Biochemist: The target is a NIPSNAP family protein from Actinomycetes, possibly one domain of it: MLYEVREYMVIPGRLSTVIELFNEVTLGLFAKHEMDLVHIGRTWIGQESLNELVYTMRFNDLAEMESKWTAFLQDPEWIAAITAKEADGPLYQSIRRRLLDPGPFDVKAG

The starting minibinder is: MTREEAIERMLEEMERLLEEYDSPRLRGVYEEFREDYEEFREKGLLENADLYRQFVVNFGFFLRLVERAAR

Predicted complex (target, then binder):
Amino acid sequence: MLYEVREYMVIPGRLSTVIELFNEVTLGLFAKHEMDLVHIGRTWIGQESLNELVYTMRFNDLAEMESKWTAFLQDPEWIAAITAKEADGPLYQSIRRRLLDPGPFDVKAG
Amino acid sequence: MTREEAIERMLEEMERLLEEYDSPRLRGVYEEFREDYEEFREKGLLENADLYRQFVVNFGFFLRLVERAAR
């Protein structure tokens, strides 16, 4: 089991567009491709306040992660949506990714 | 001057500059900034250092857009 954390630095003024993209398209495509979204939120207090959104995906292994992201990124609905949303310029200044191995930790959620 | 007062002055300057350099992009940056100010003022968080730092960064971004428009 793996967790992928994605941190999107949104260009000032583009946040409502990004929220719209996620609510109207991206979240539905995660469901369509059976991608397990653990949590998503906008950073309020932290090093990257206001302009950052962060979400975590869970995958069974690296092969599943690669396969599902490839299918997502090749989905014509995704391609159409991101092309339209970025027609007036990019949405993101940068994107950071972390792939976490929970294996070393004995976390028990009763 | 409090951080809240400083952010209010940034808003006033953005509003003044929009009278001369108004564009969809500048307007969007301003509206997002103003909405965040109103929300975090209501929540009592405007004196938080992380929030203040980002307001300063976003104001700087707005000013750079204005400089490009003024060429």
């Amino acid at each position: 089991m793996l967790y992928e954390v994605r941190e999107y630095m949104v260009i000032p003024g583009r946040l409502s567009t990004v929220i719209e993209l996620f609510n109207e398209v991206t979240l539905g495509l995660f469901a369509k491709h059976e991608m397990d979204l653990v949590h998503i939120g906008r950073t309020w207090i932290g090093q990257e306040s206001l302009n950052e959104l962060v979400y975590t995906m869970r995958f069974n292994d690296l092969a599943e992660m690669e396969s599902k992201w490839t299918a997502f990124l090749q989905d014509p609905e995704w391609i159409a949506a991101i092309t339209a949303k970025e027609a007036d310029g990019p949405l993101y200044q940068s994107i950071r990714r972390r792939l976490l191995d929970p294996g070393p930790f004995d976390v028990k959620a009763g | 001057m409090t951080r809240e007062e400083a952010i209010e002055r940034m808003l006033e300057e953005m509003e003044r500059l929009l009278e001369e350099y108004d564009s969809p992009r500048l307007r969007g940056v301003y509206e997002e900034f103003r909405e965040d100010y109103e929300e975090f003022r209501e929540k009592g968080l405007l004196e938080n250092a992380d929030l203040y730092r980002q307001f300063v960064v976003n104001f700087g971004f707005f000013l750079r857009l204005v400089e490009r428009a003024a060429r």

How does it sit?

Structural biologist: Its second and third helices lie against two target stretches, Ile11 to Leu15 and Arg42 to Asn51, both mostly loop. All structures and outcomes here come from computer prediction, not bench measurement. This design is our initial template.

Biochemist: What do D36H, R53T and N58W do to the binder?

Structural biologist: That design scores far below the template, with no reliable pose. Histidine probably cannot replace Asp36's salt bridge to target Arg42, and tryptophan may crowd the spot where Asn58 meets target Pro12 and Asn51. Arg53 only grazed the target.

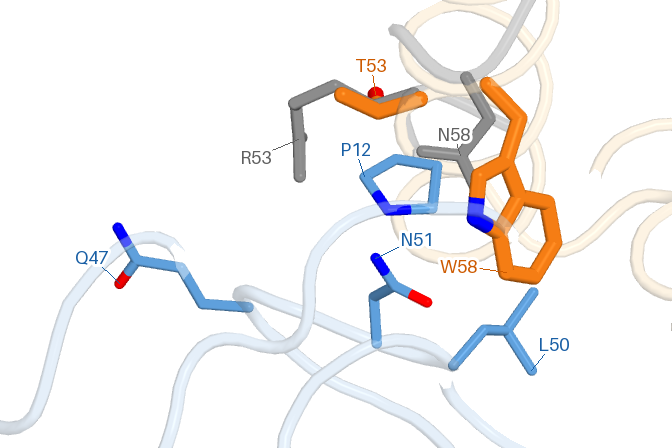
N58W and R53T near target Pro12, Gln47, Leu50 and Asn51, with old side chains gray, new ones orange and target residues blue. Throughout, dashed lines are the polar contacts of just the one model drawn; the text follows the consensus of the predictions, so the two can differ.

Biochemist: And R25F, L45K and L51H?

Structural biologist: They underperform badly in silico, leaving the placement uncertain. Arg25 was peripheral, but binder Leu45 and Leu51 lay against target Ile45 and Leu50, respectively. Polar replacements plausibly suit those greasy partners poorly.

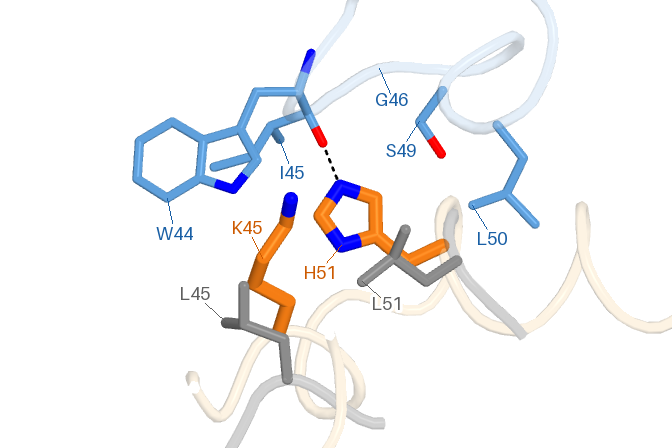
L51H and L45K beside target Trp44, Ile45 and Leu50.

Biochemist: What about K43E with F55M?

Structural biologist: The pair scores well below the template and has no trustworthy pose. Binder Lys43 rested on target Trp44, and Phe55 on target Leu50. Glutamate is a poorer partner for an aromatic face, and methionine lacks the flat ring; either could matter.

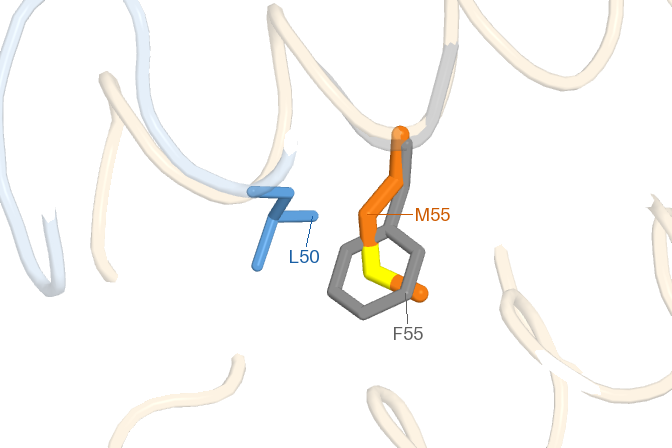
F55M beside target Leu50.

Biochemist: V29I with E32H?

Structural biologist: This underperforms by a wide margin, and docking becomes doubtful. Binder Val29 touched target Pro12, while Glu32 hydrogen-bonded to the backbone of target Gly13 and Leu15. A carboxylate suits exposed backbone amides, and histidine probably cannot copy it.

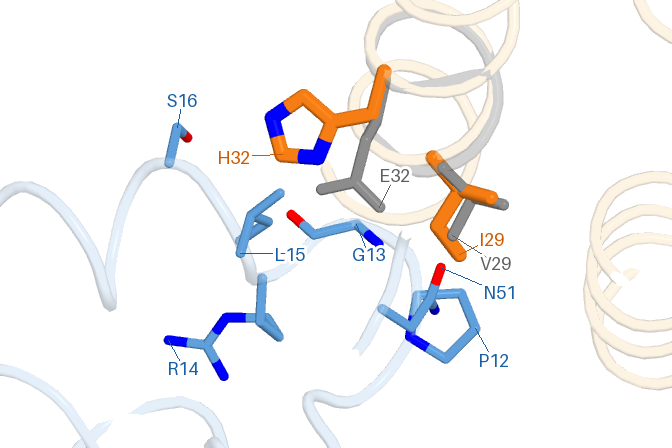
E32H and V29I, laid onto the earlier design's pose, near target Pro12, Gly13 and Leu15.

Biochemist: How about E12R, V57R and F61Y?

Structural biologist: That design scores above the template and replaces it. Val57 had no steady partner, whereas Arg57 forms a salt bridge with target Glu48, the likeliest contributor. Tyr61 keeps phenylalanine's packing on target Ile11 and Pro12, and binder position 12 stays out of contact. Binder Arg53 gains backbone hydrogen bonds to target Gly46 and Gln47, while Leu45 leaves target Ile45.

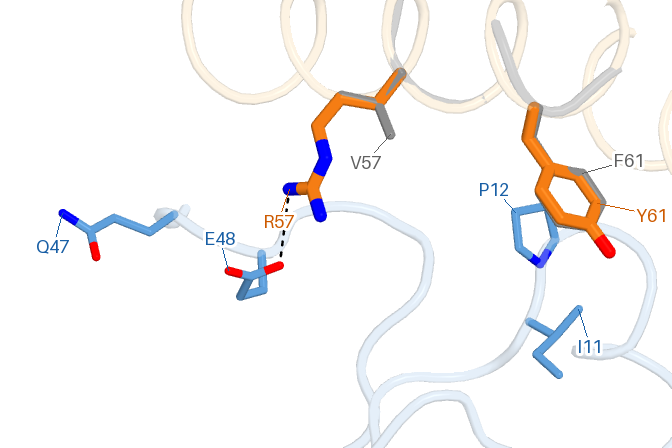
F61Y and V57R with target Ile11, Pro12 and Glu48.

Biochemist: From there, R25E, E32G and D50K?

Structural biologist: They score far below the new template, without a dependable pose. All three binder residues hydrogen-bonded to target backbone: Arg25 at Asp88, Glu32 at Gly13 and Leu15, and Asp50 at Gly46. Deleting one side chain and reversing two charges probably disrupts that network.

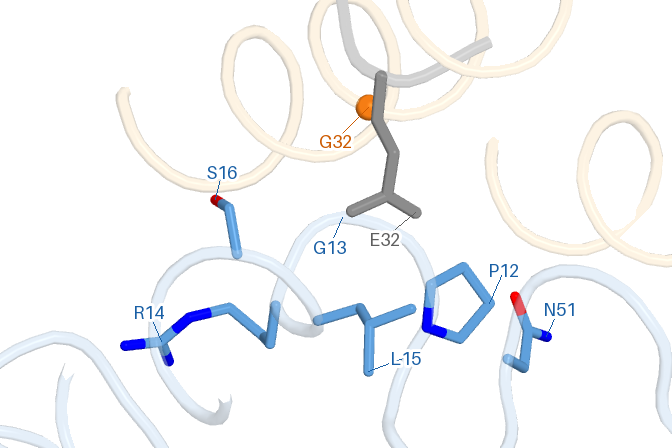
E32G near target Gly13, Leu15 and Asn51.

Biochemist: E32R, F40T and R57K?

Structural biologist: The design underperforms heavily, with no clear binding mode. Arginine cannot accept hydrogen bonds as Glu32 did, and threonine is small for Phe40's place against target Trp44 and Leu50. Lysine at least retains the charge that paired with target Glu48.

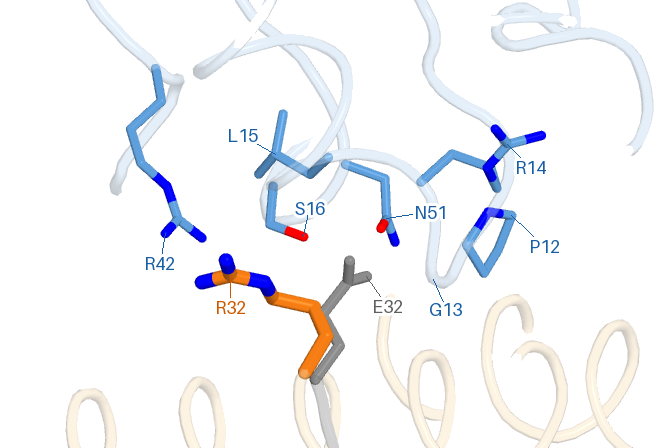
E32R near target Gly13, Leu15 and Arg42.

Biochemist: What happens with R25Q, G28A and D36N?

Structural biologist: They score about level with the template, which stays. Gln25 loses the bond to target Asp88, Ala28 settles on target Gly13, and Asn36 trades the salt bridge for a hydrogen bond to target Arg42 while touching Leu50. The charge at binder position 36 may therefore be dispensable, unless the new packing compensates.

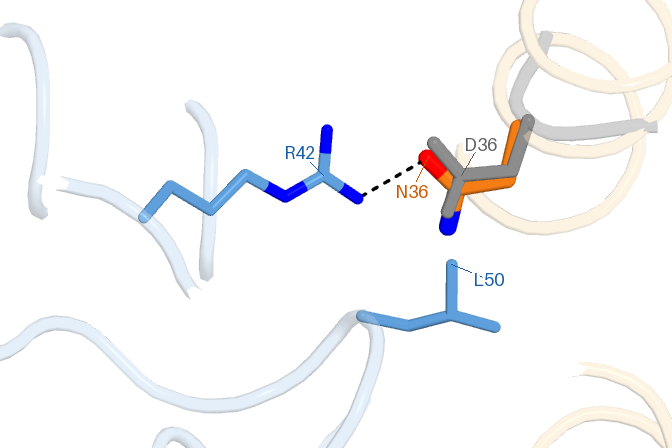
D36N with target Arg42 and Leu50.

Biochemist: And E39L with Q54N?

Structural biologist: This pair outperforms the template in silico and is carried forward. Leu39, like the glutamate before it, only brushes target Arg42 and Trp44. The shorter Asn54 keeps glutamine's packing on target Ser49 and Leu50, adds Glu48, and hydrogen-bonds to the Gln47 backbone. Binder Leu51 also gains target Ile45 and Ser49. A few contacts elsewhere vanish, but a snugger fit to this loop may explain the gain.

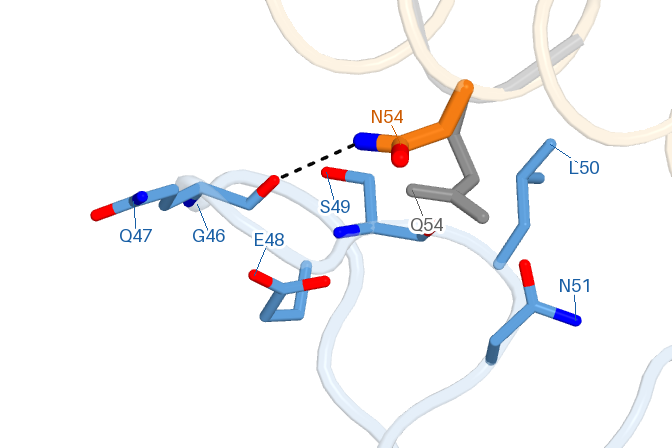
Q54N against target Gln47, Glu48, Ser49 and Leu50.

Biochemist: Then R25I, D36E and D50K?

Structural biologist: They score far below it, and the pose is unreliable. Arg25 hardly touched the target. Glutamate keeps Asp36's charge but may be too long beside target Arg42 and Leu50, and lysine probably forfeits Asp50's bond to target Gly46.

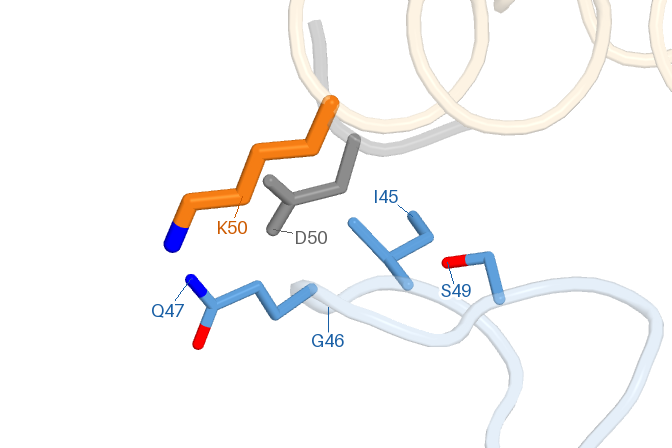
D50K near target Ile45, Gly46 and Gln47.

Biochemist: R25Q, K43M and N58Y?

Structural biologist: That combination underperforms sharply. Gln25, tolerated earlier, makes no steady contact, and Met43 still lies on target Trp44. Tyr58 packs against target Pro12, Leu50 and Asn51 but loses asparagine's hydrogen bond to Asn51. As with tryptophan, a big ring may fit poorly there.

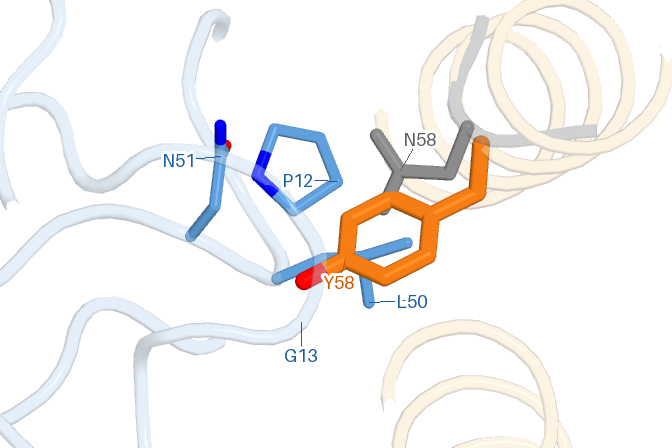
N58Y with target Pro12, Leu50 and Asn51.

Biochemist: What of E32V with F40R?

Structural biologist: The result scores well below the template, with no credible placement. Valine cannot make Glu32's bonds to the target backbone, and arginine puts charge where Phe40 covered target Trp44 and Leu50.

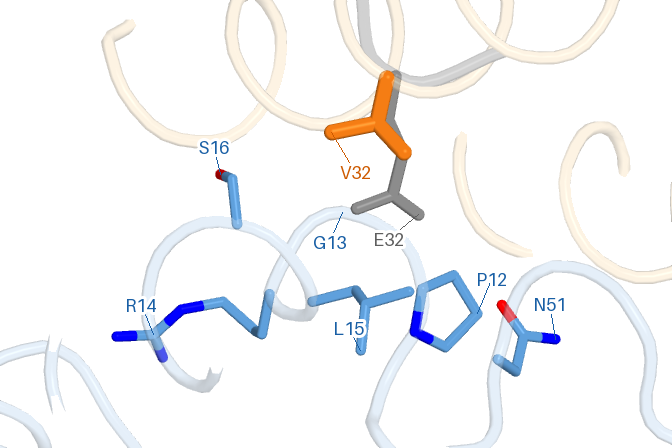
E32V near target Gly13 and Leu15.

Biochemist: And F40R with D50P and N54E?

Structural biologist: These underperform greatly. Arg40 swaps hydrophobic packing for backbone bonds to target Trp44 and Ser49, but sits near the positive target Arg42. Glu54 loses the bond to target Gln47 and approaches the negative Glu48, while Pro50 lets go of target Gly46. Repulsion and lost contacts probably both count.

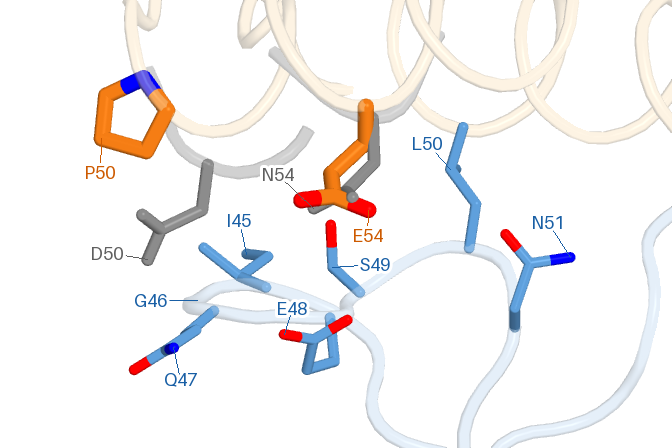
N54E and D50P near target Gly46, Gln47 and Glu48.

Biochemist: How do R25Y, F40W and K43I fare?

Structural biologist: They score far below the template. Tyr25 bonds to the backbone of target Asp88, and Trp40 keeps the packing on target Trp44 and Leu50. However, Ile43 scarcely reaches Trp44, and binder Leu51 loses target Ile45. These modest shifts do not fully explain the drop.

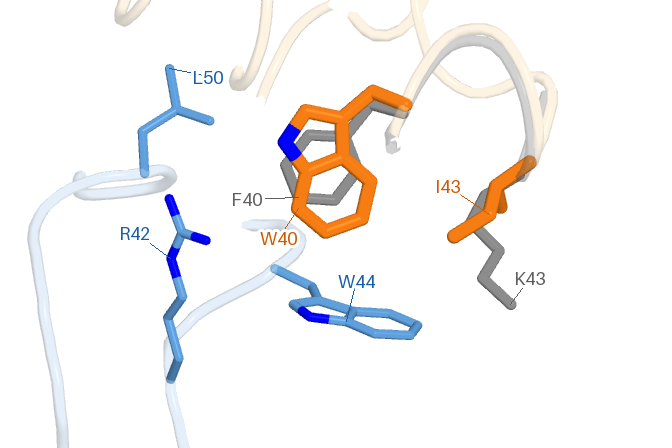
F40W and K43I with target Arg42, Trp44 and Leu50.

Biochemist: D36F with L51D?

Structural biologist: The design underperforms by a large margin. Phe36 packs on target Leu15, Trp44 and Leu50, leaving Arg42 to pair with binder Glu35. Asp51 hydrogen-bonds to target Gly46 and Ser49 but abandons Leu50, and binder Lys43, Asn48 and Asp50 lose contacts. The new interactions apparently cannot repay the cost of burying a charge and disturbing the fit.

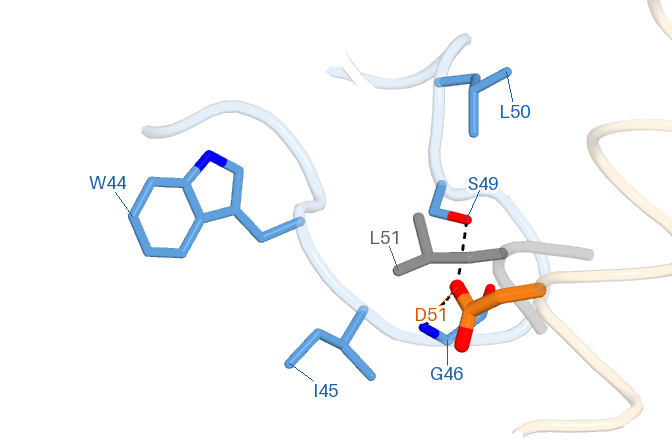
L51D among target Ile45, Gly46, Ser49 and Leu50.

Biochemist: And L39W, R53K and F55L?

Structural biologist: They score far below the template, with no convincing pose. Tryptophan adds bulk near target Arg42 and Trp44, lysine may miss Arg53's bond to target Gln47, and leucine removes Phe55's ring from target Leu50. The effects cannot be separated.

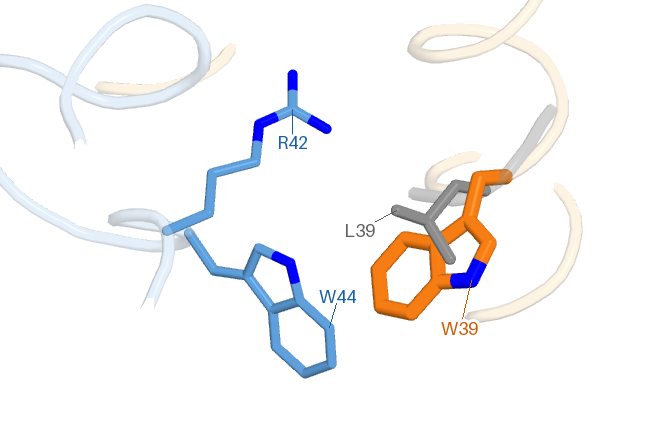
L39W beside target Arg42 and Trp44.

Biochemist: Which design is best overall?

Structural biologist: The one carrying E12R, E39L, Q54N, V57R and F61Y, which scores far above the start and has a confidently predicted interface: MTREEAIERMLREMERLLEEYDSPRLRGVYEEFREDYELFREKGLLENADLYRNFVRNFGYFLRLVERAAR

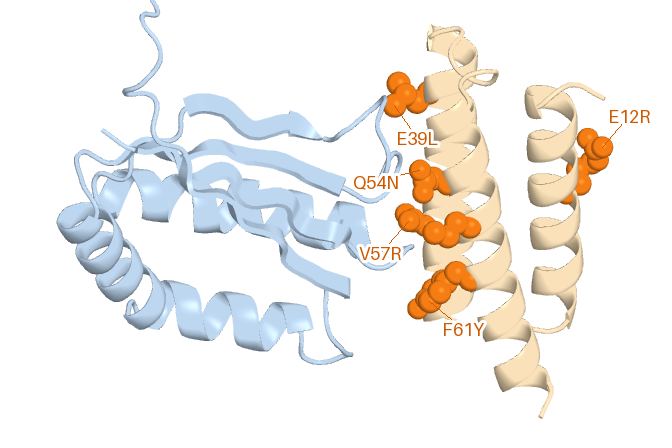
The final complex, target pale blue and binder pale orange, with side chains that differ from the start as orange spheres.

Biochemist: So what does this target want from a binder?

Structural biologist: Substitutions came in groups, so individual preferences are inferred. The predictions favor hydrophobic Phe40, Leu51 and Phe55 around target Leu50, with Lys43 on target Trp44 and an aromatic at binder position 61 on target Ile11 and Pro12.

For polar contacts, they favor Glu32 at the target's Gly13 and Leu15 backbone, and Asp50, Arg53 and Asn54 along its Gly46 and Gln47 backbone. Binder position 36 suits a short aspartate or asparagine facing target Arg42, Arg57 complements target Glu48, and Asn58 pairs with target Asn51.

They disfavor losing the carboxylates at binder positions 32 and 50, large rings at 36 or 58, polar residues in the hydrophobic cluster, and like charges beside target Arg42 or Glu48.